Q: What surface of the target does this binder cover?

A: The binder, an antibody Fv, covers a mostly helical surface of a bacterial TipAS antibiotic-recognition domain-containing protein, where an aromatic, hydrophobic patch lies beside a run of charged residues. Every structure and outcome here comes from computation, and none from measurement.

Q: The target sequence is: MHKLSKEYLAECVQALDIEQTDSLSSTDNWAHVNKTLVHQDWDILYKKLAEYVDETAVNNESVQALMKEHFEIACRFYIPSKKAYIGMAIFYNQNEDMKKFHNSYHPAMVEYLGDAIVYYADNNL

The starting binder is: VH: QVQLVQSGAEVKKPGSSVKVSCKASGGNSDKQAVSWVRQAPGQGLEYLGYIIPIWDLTNYNEKFKGRVTITADKSTSTAYMELSSLRSEDTAVYYCARNTKDEYDPDIRVLVWGQGTMVTVSS VL: DVVMTQSPLSLPVTLGQPASISCRSSQSIADSDGTTELNWFQQRPGQSPRRLIYKASKRASGVPDRFSGSGSGTDFTLKISRVEAEDVGVYYCMQDLYNPQTFGQGTKLEIK

How are the residues named?

A: Binder residues carry H: for the heavy chain or L: for the light chain, numbered sequentially along each. Residues without a prefix, such as H39 or L24, belong to the target.

Q: What does L:D96W do?

A: L:D96, in CDR-L3, lies against K100 and forms a salt bridge with it. The replacement is predicted to be harmful, so the start remains the working design. The variant has no reliably modelled pose, but trading a paired charge for a bulky neutral ring is a plausible cost.

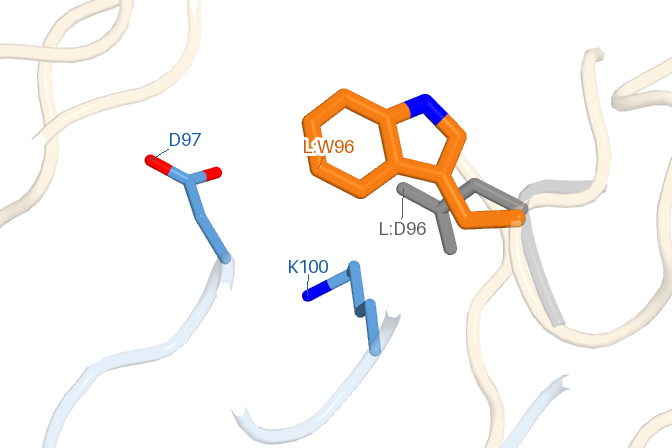
L:D96W beside target D97 and K100, with the old side chain gray, the new one orange and target residues blue. Here and below, any dashes link polar atoms that lie close in one sampled model; the description keeps to bonds found in a majority of the models.

Q: How about H:R109E?

A: H:R109, in CDR-H3, rests on E96 and makes a salt bridge to it. The variant outperforms the start in silico and becomes the working design. The glutamate still touches E96, now bringing like charges together, and H:D56 loses a backbone hydrogen bond to H39. These contacts do not explain the gain.

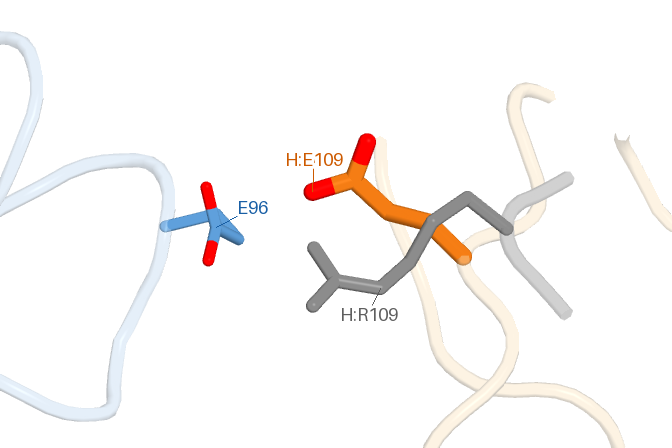
H:R109E beside target E96.

Q: What happens with L:D31R?

A: In the working design, L:D31 of CDR-L1 only grazes N103 and P107. The replacement is predicted to be harmless but brings no benefit, so aspartate stays. The arginine sits near the similarly charged K99, which suggests that this lightly engaged position tolerates either charge.

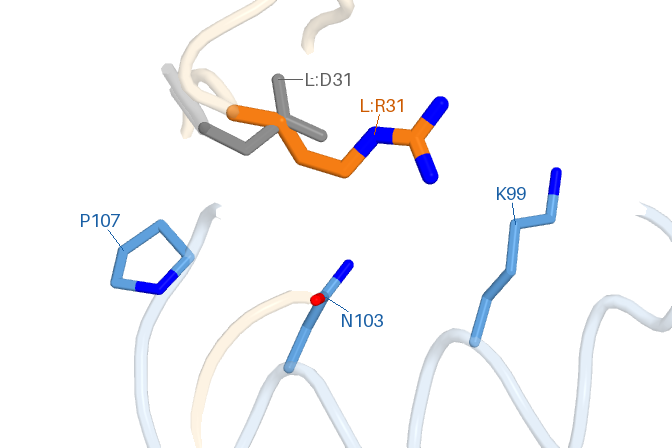
L:D31R with target K99, N103 and P107.

Q: And H:I54V together with L:A30T?

A: H:I54, in CDR-H2, leans on W30, while L:A30, in CDR-L1, just brushes P107. The pair underperforms badly in silico and is dropped. No dependable pose emerges. Valine may be too short to cover W30, or threonine may disturb its loop, but the two effects cannot be separated.

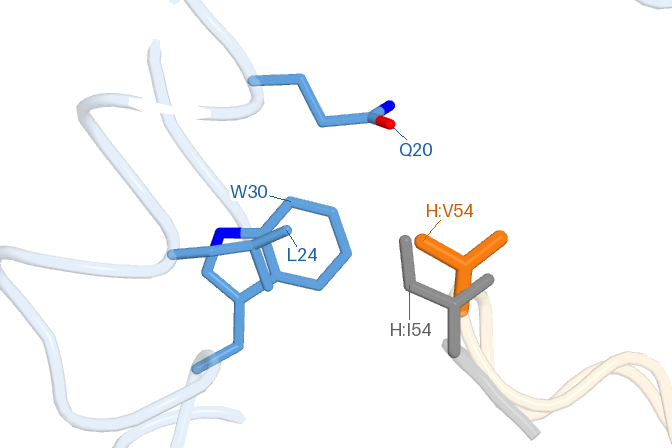
H:I54V with target Q20, L24 and W30.

Q: What about L:D33S?

A: This CDR-L1 aspartate has no consistent contact with the target in the working design. Serine is predicted to be helpful and is carried forward. It makes only a glancing contact with E111, so the benefit may come from removing a negative charge near that glutamate.

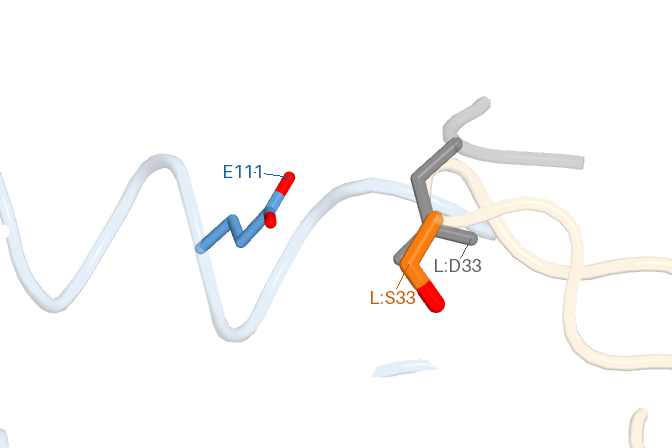
L:D33S beside target E111.

Q: How does H:L57Y fare?

A: H:L57, in CDR-H2, nestles against H39, W42 and F101. Tyrosine is predicted to be very harmful, and leucine stays. The ring touches W42, M98 and F101 but leaves H39. Although H:Y50 gains contact with F101 and L:K55 is no longer near the like charge of K99, H:W55 loses F91 and L:S32 loses a hydrogen bond to E111. The larger side chain probably shifts how the whole binder sits.

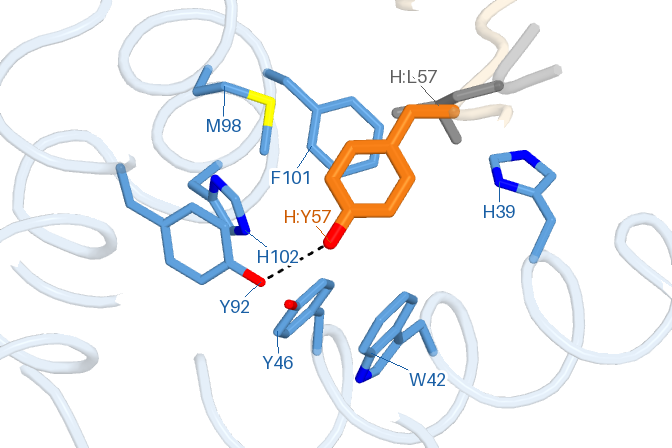
H:L57Y among target residues including H39, W42, M98 and F101.

Q: What comes of combining H:Q32N and H:I54L?

A: H:Q32, in CDR-H1, scarcely reaches D97. H:I54 touches W30 and has a backbone hydrogen bond to K35. In silico this variant outperforms the working design, and both replacements are kept. The asparagine hydrogen-bonds to D97, while the leucine retains the old contacts and adds L24. A better-placed amide and broader hydrophobic packing are both plausible reasons, and neither can take the credit alone.

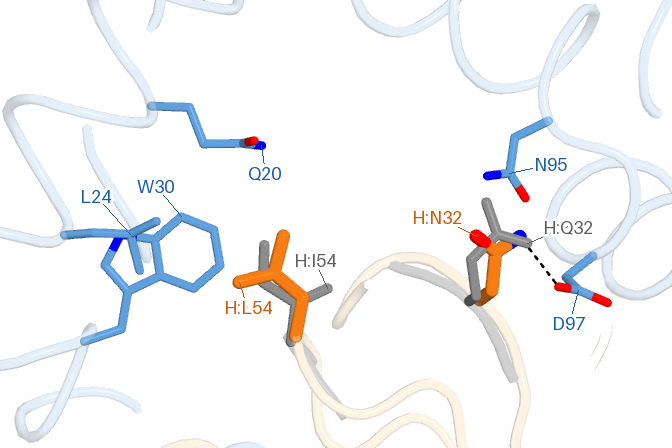
H:Q32N and H:I54L with target Q20, L24, W30, N95 and D97.

Q: What does H:L54W do at that site?

A: The leucine covers L24 and W30 and keeps the backbone bond to K35. Tryptophan underperforms by a wide margin in silico and is not kept. It lies against Q20 and L24 and hydrogen-bonds to Q20, but gives up W30 and K35. H:K31 also loses its hydrogen bond to Q20, and H:L57 loses W42. The ring seems too large for the space leucine fills.

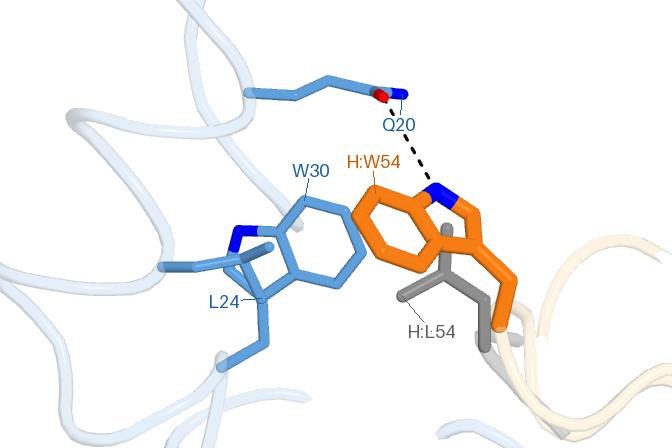
H:L54W with target Q20, L24 and W30.

Q: And H:A33V?

A: H:A33, in CDR-H1, sits against D97 and makes a backbone hydrogen bond to it. The replacement is predicted to be severely harmful, so alanine remains. The binder adopts a different pose, with the valine against K6. There is probably no room for a branched side chain so close to D97.

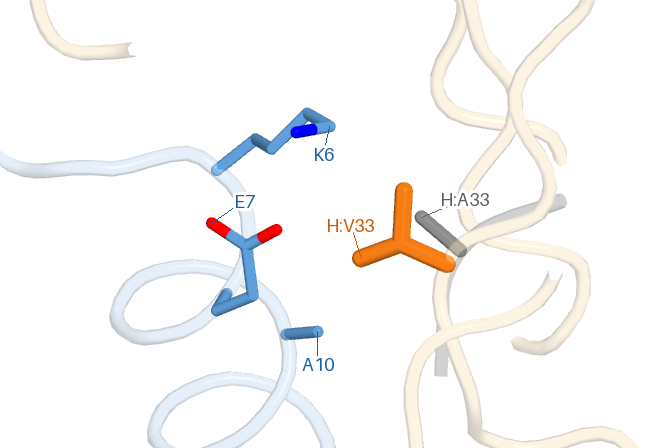
H:A33V with target K6, E7 and A10, the old binder overlaid on the new pose.

Q: What about H:L54I with L:S32E?

A: H:L54 contacts L24, W30 and K35, while L:S32, in CDR-L1, touches A108 and hydrogen-bonds to E111. Together the replacements are predicted to be harmful, and the working design stands. Isoleucine keeps W30 and the K35 bond but loses L24, glutamate keeps only A108, and H:W55 comes off W30. Either the reduced packing or the missing hydrogen bond could be responsible.

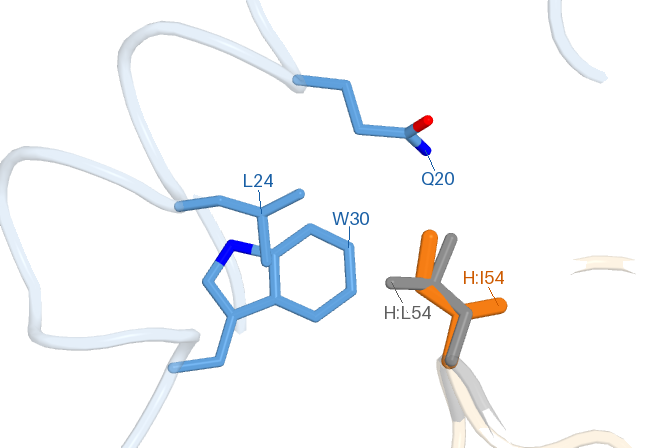
H:L54I with target Q20, L24 and W30.

Q: How does H:N99F compare?

A: H:N99, in CDR-H3, hydrogen-bonds to D97. The variant greatly underperforms in silico, so asparagine is retained. Phenylalanine merely skims D97 and K100. Its side chain cannot donate a hydrogen bond, which likely deprives the target's carboxylate of an important partner.

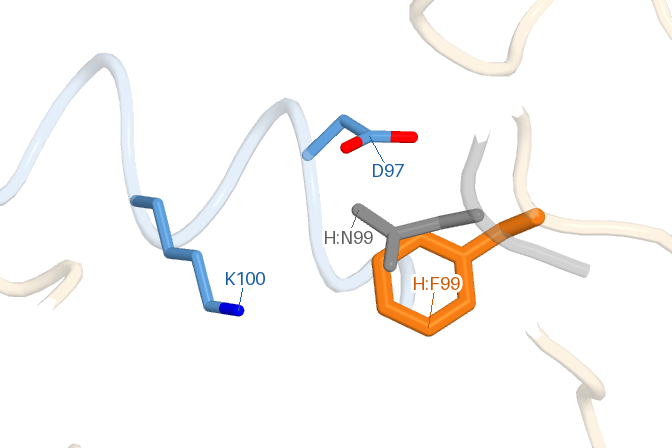
H:N99F with target D97 and K100.

Q: What is the effect of H:A33H?

A: The alanine, as before, rests on D97 and bonds to it through the backbone. Histidine is predicted to be very harmful and is set aside. It keeps both contacts and even adds a hydrogen bond to D97, but H:K31 loses its backbone bond to N95. Taken with the valine result, this suggests that extra bulk here displaces the loop, whatever bonds it offers.

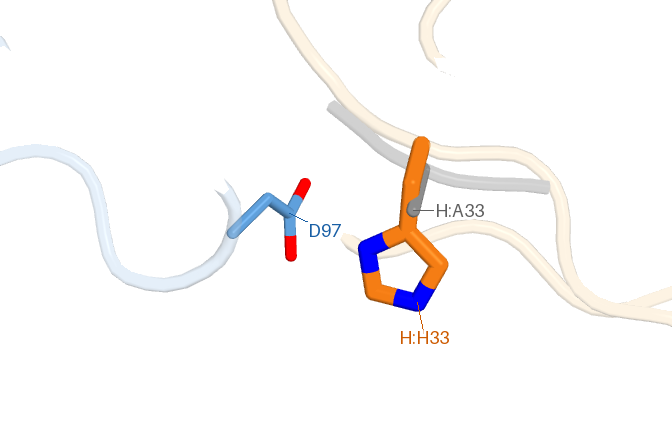
H:A33H beside target D97.

Q: What does L:S32E do on its own?

A: The serine touches A108 and hydrogen-bonds to E111. This variant underperforms in silico and is not adopted. Glutamate still reaches A108, but puts a negative charge near E111 in place of the bond, so repulsion is a likely cause. This replacement could also account for the earlier paired result, leaving the effect of H:L54I uncertain.

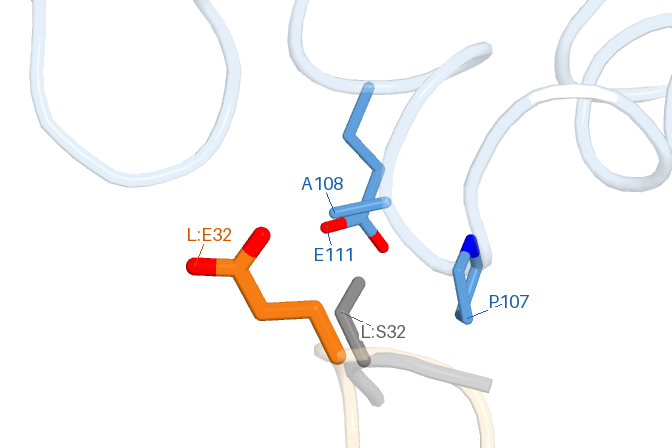
L:S32E with target P107, A108 and E111.

Q: How about H:D56T?

A: In the working design, H:D56 of CDR-H2 lies along K35 and has a backbone hydrogen bond to H39. Threonine is predicted to be strongly harmful, so aspartate stays. The K35 contact survives, but both this residue and H:L57 lose their hold on H39. H:N59 gains a hydrogen bond to S104 and L:R51 is no longer near K100, without making up the loss. Branching may distort the loop, and a neutral side chain may suit the lysine less well.

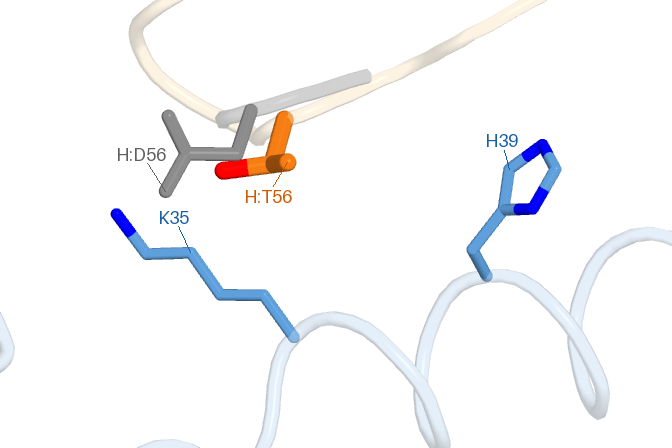
H:D56T with target K35 and H39.

Q: And L:S32G?

A: Again the serine starts with its A108 contact and its bond to E111. Glycine is predicted to be helpful and joins the working design. Both contacts give way to a backbone-to-backbone hydrogen bond with P107, one that serine also makes in the starting design. Glycine's flexibility may let the loop settle back there, without the charge that glutamate brings.

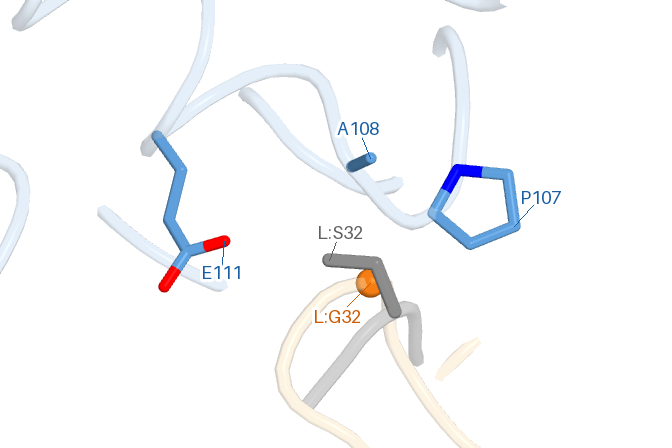
L:S32G with target P107, A108 and E111.

Q: Which design comes out best overall?

A: The one carrying H:Q32N, H:I54L, H:R109E, L:S32G and L:D33S. It far outperforms the start in silico, and its interface is predicted with confidence.

Its sequence is: VH: QVQLVQSGAEVKKPGSSVKVSCKASGGNSDKNAVSWVRQAPGQGLEYLGYIIPLWDLTNYNEKFKGRVTITADKSTSTAYMELSSLRSEDTAVYYCARNTKDEYDPDIEVLVWGQGTMVTVSS VL: DVVMTQSPLSLPVTLGQPASISCRSSQSIADGSGTTELNWFQQRPGQSPRRLIYKASKRASGVPDRFSGSGSGTDFTLKISRVEAEDVGVYYCMQDLYNPQTFGQGTKLEIK

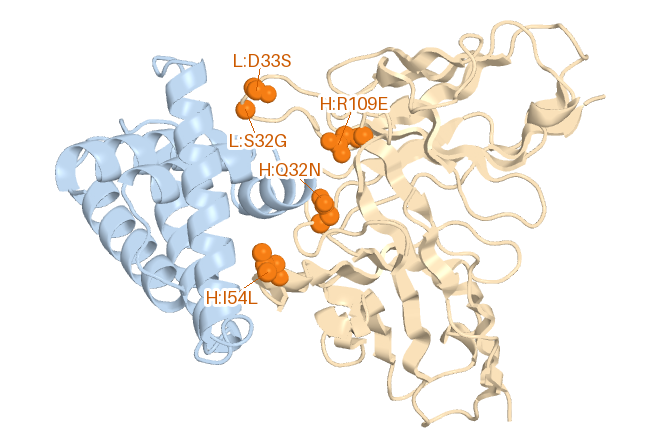
The whole final complex, with the target pale blue, the binder pale orange and side chains that differ from the start as orange spheres.

Q: What does this target want from a binder?

A: The predictions favor a closely fitted hydrophobic CDR-H2. H:W55, never varied here, lies against W30, W42, F77, F91 and M98. It is flanked by H:L54 and H:L57, where medium-sized aliphatic side chains fare better than aromatic rings, and by H:D56, whose negative charge pairs with K35.

They also favor hydrogen bonds around D97, from the short amides H:N32 and H:N99 and the backbone of a small H:A33. On the light chain, they favor acidic L:D96 facing K100, and small uncharged residues, L:G32 and L:S33, near P107 and E111.

They disfavor added bulk at H:A33, H:L54 or H:L57, removal of the polar partners of D97, K35 or K100, and an acid beside E111. Charge pairing alone is an incomplete guide, since H:E109 is preferred to arginine despite lying next to E96.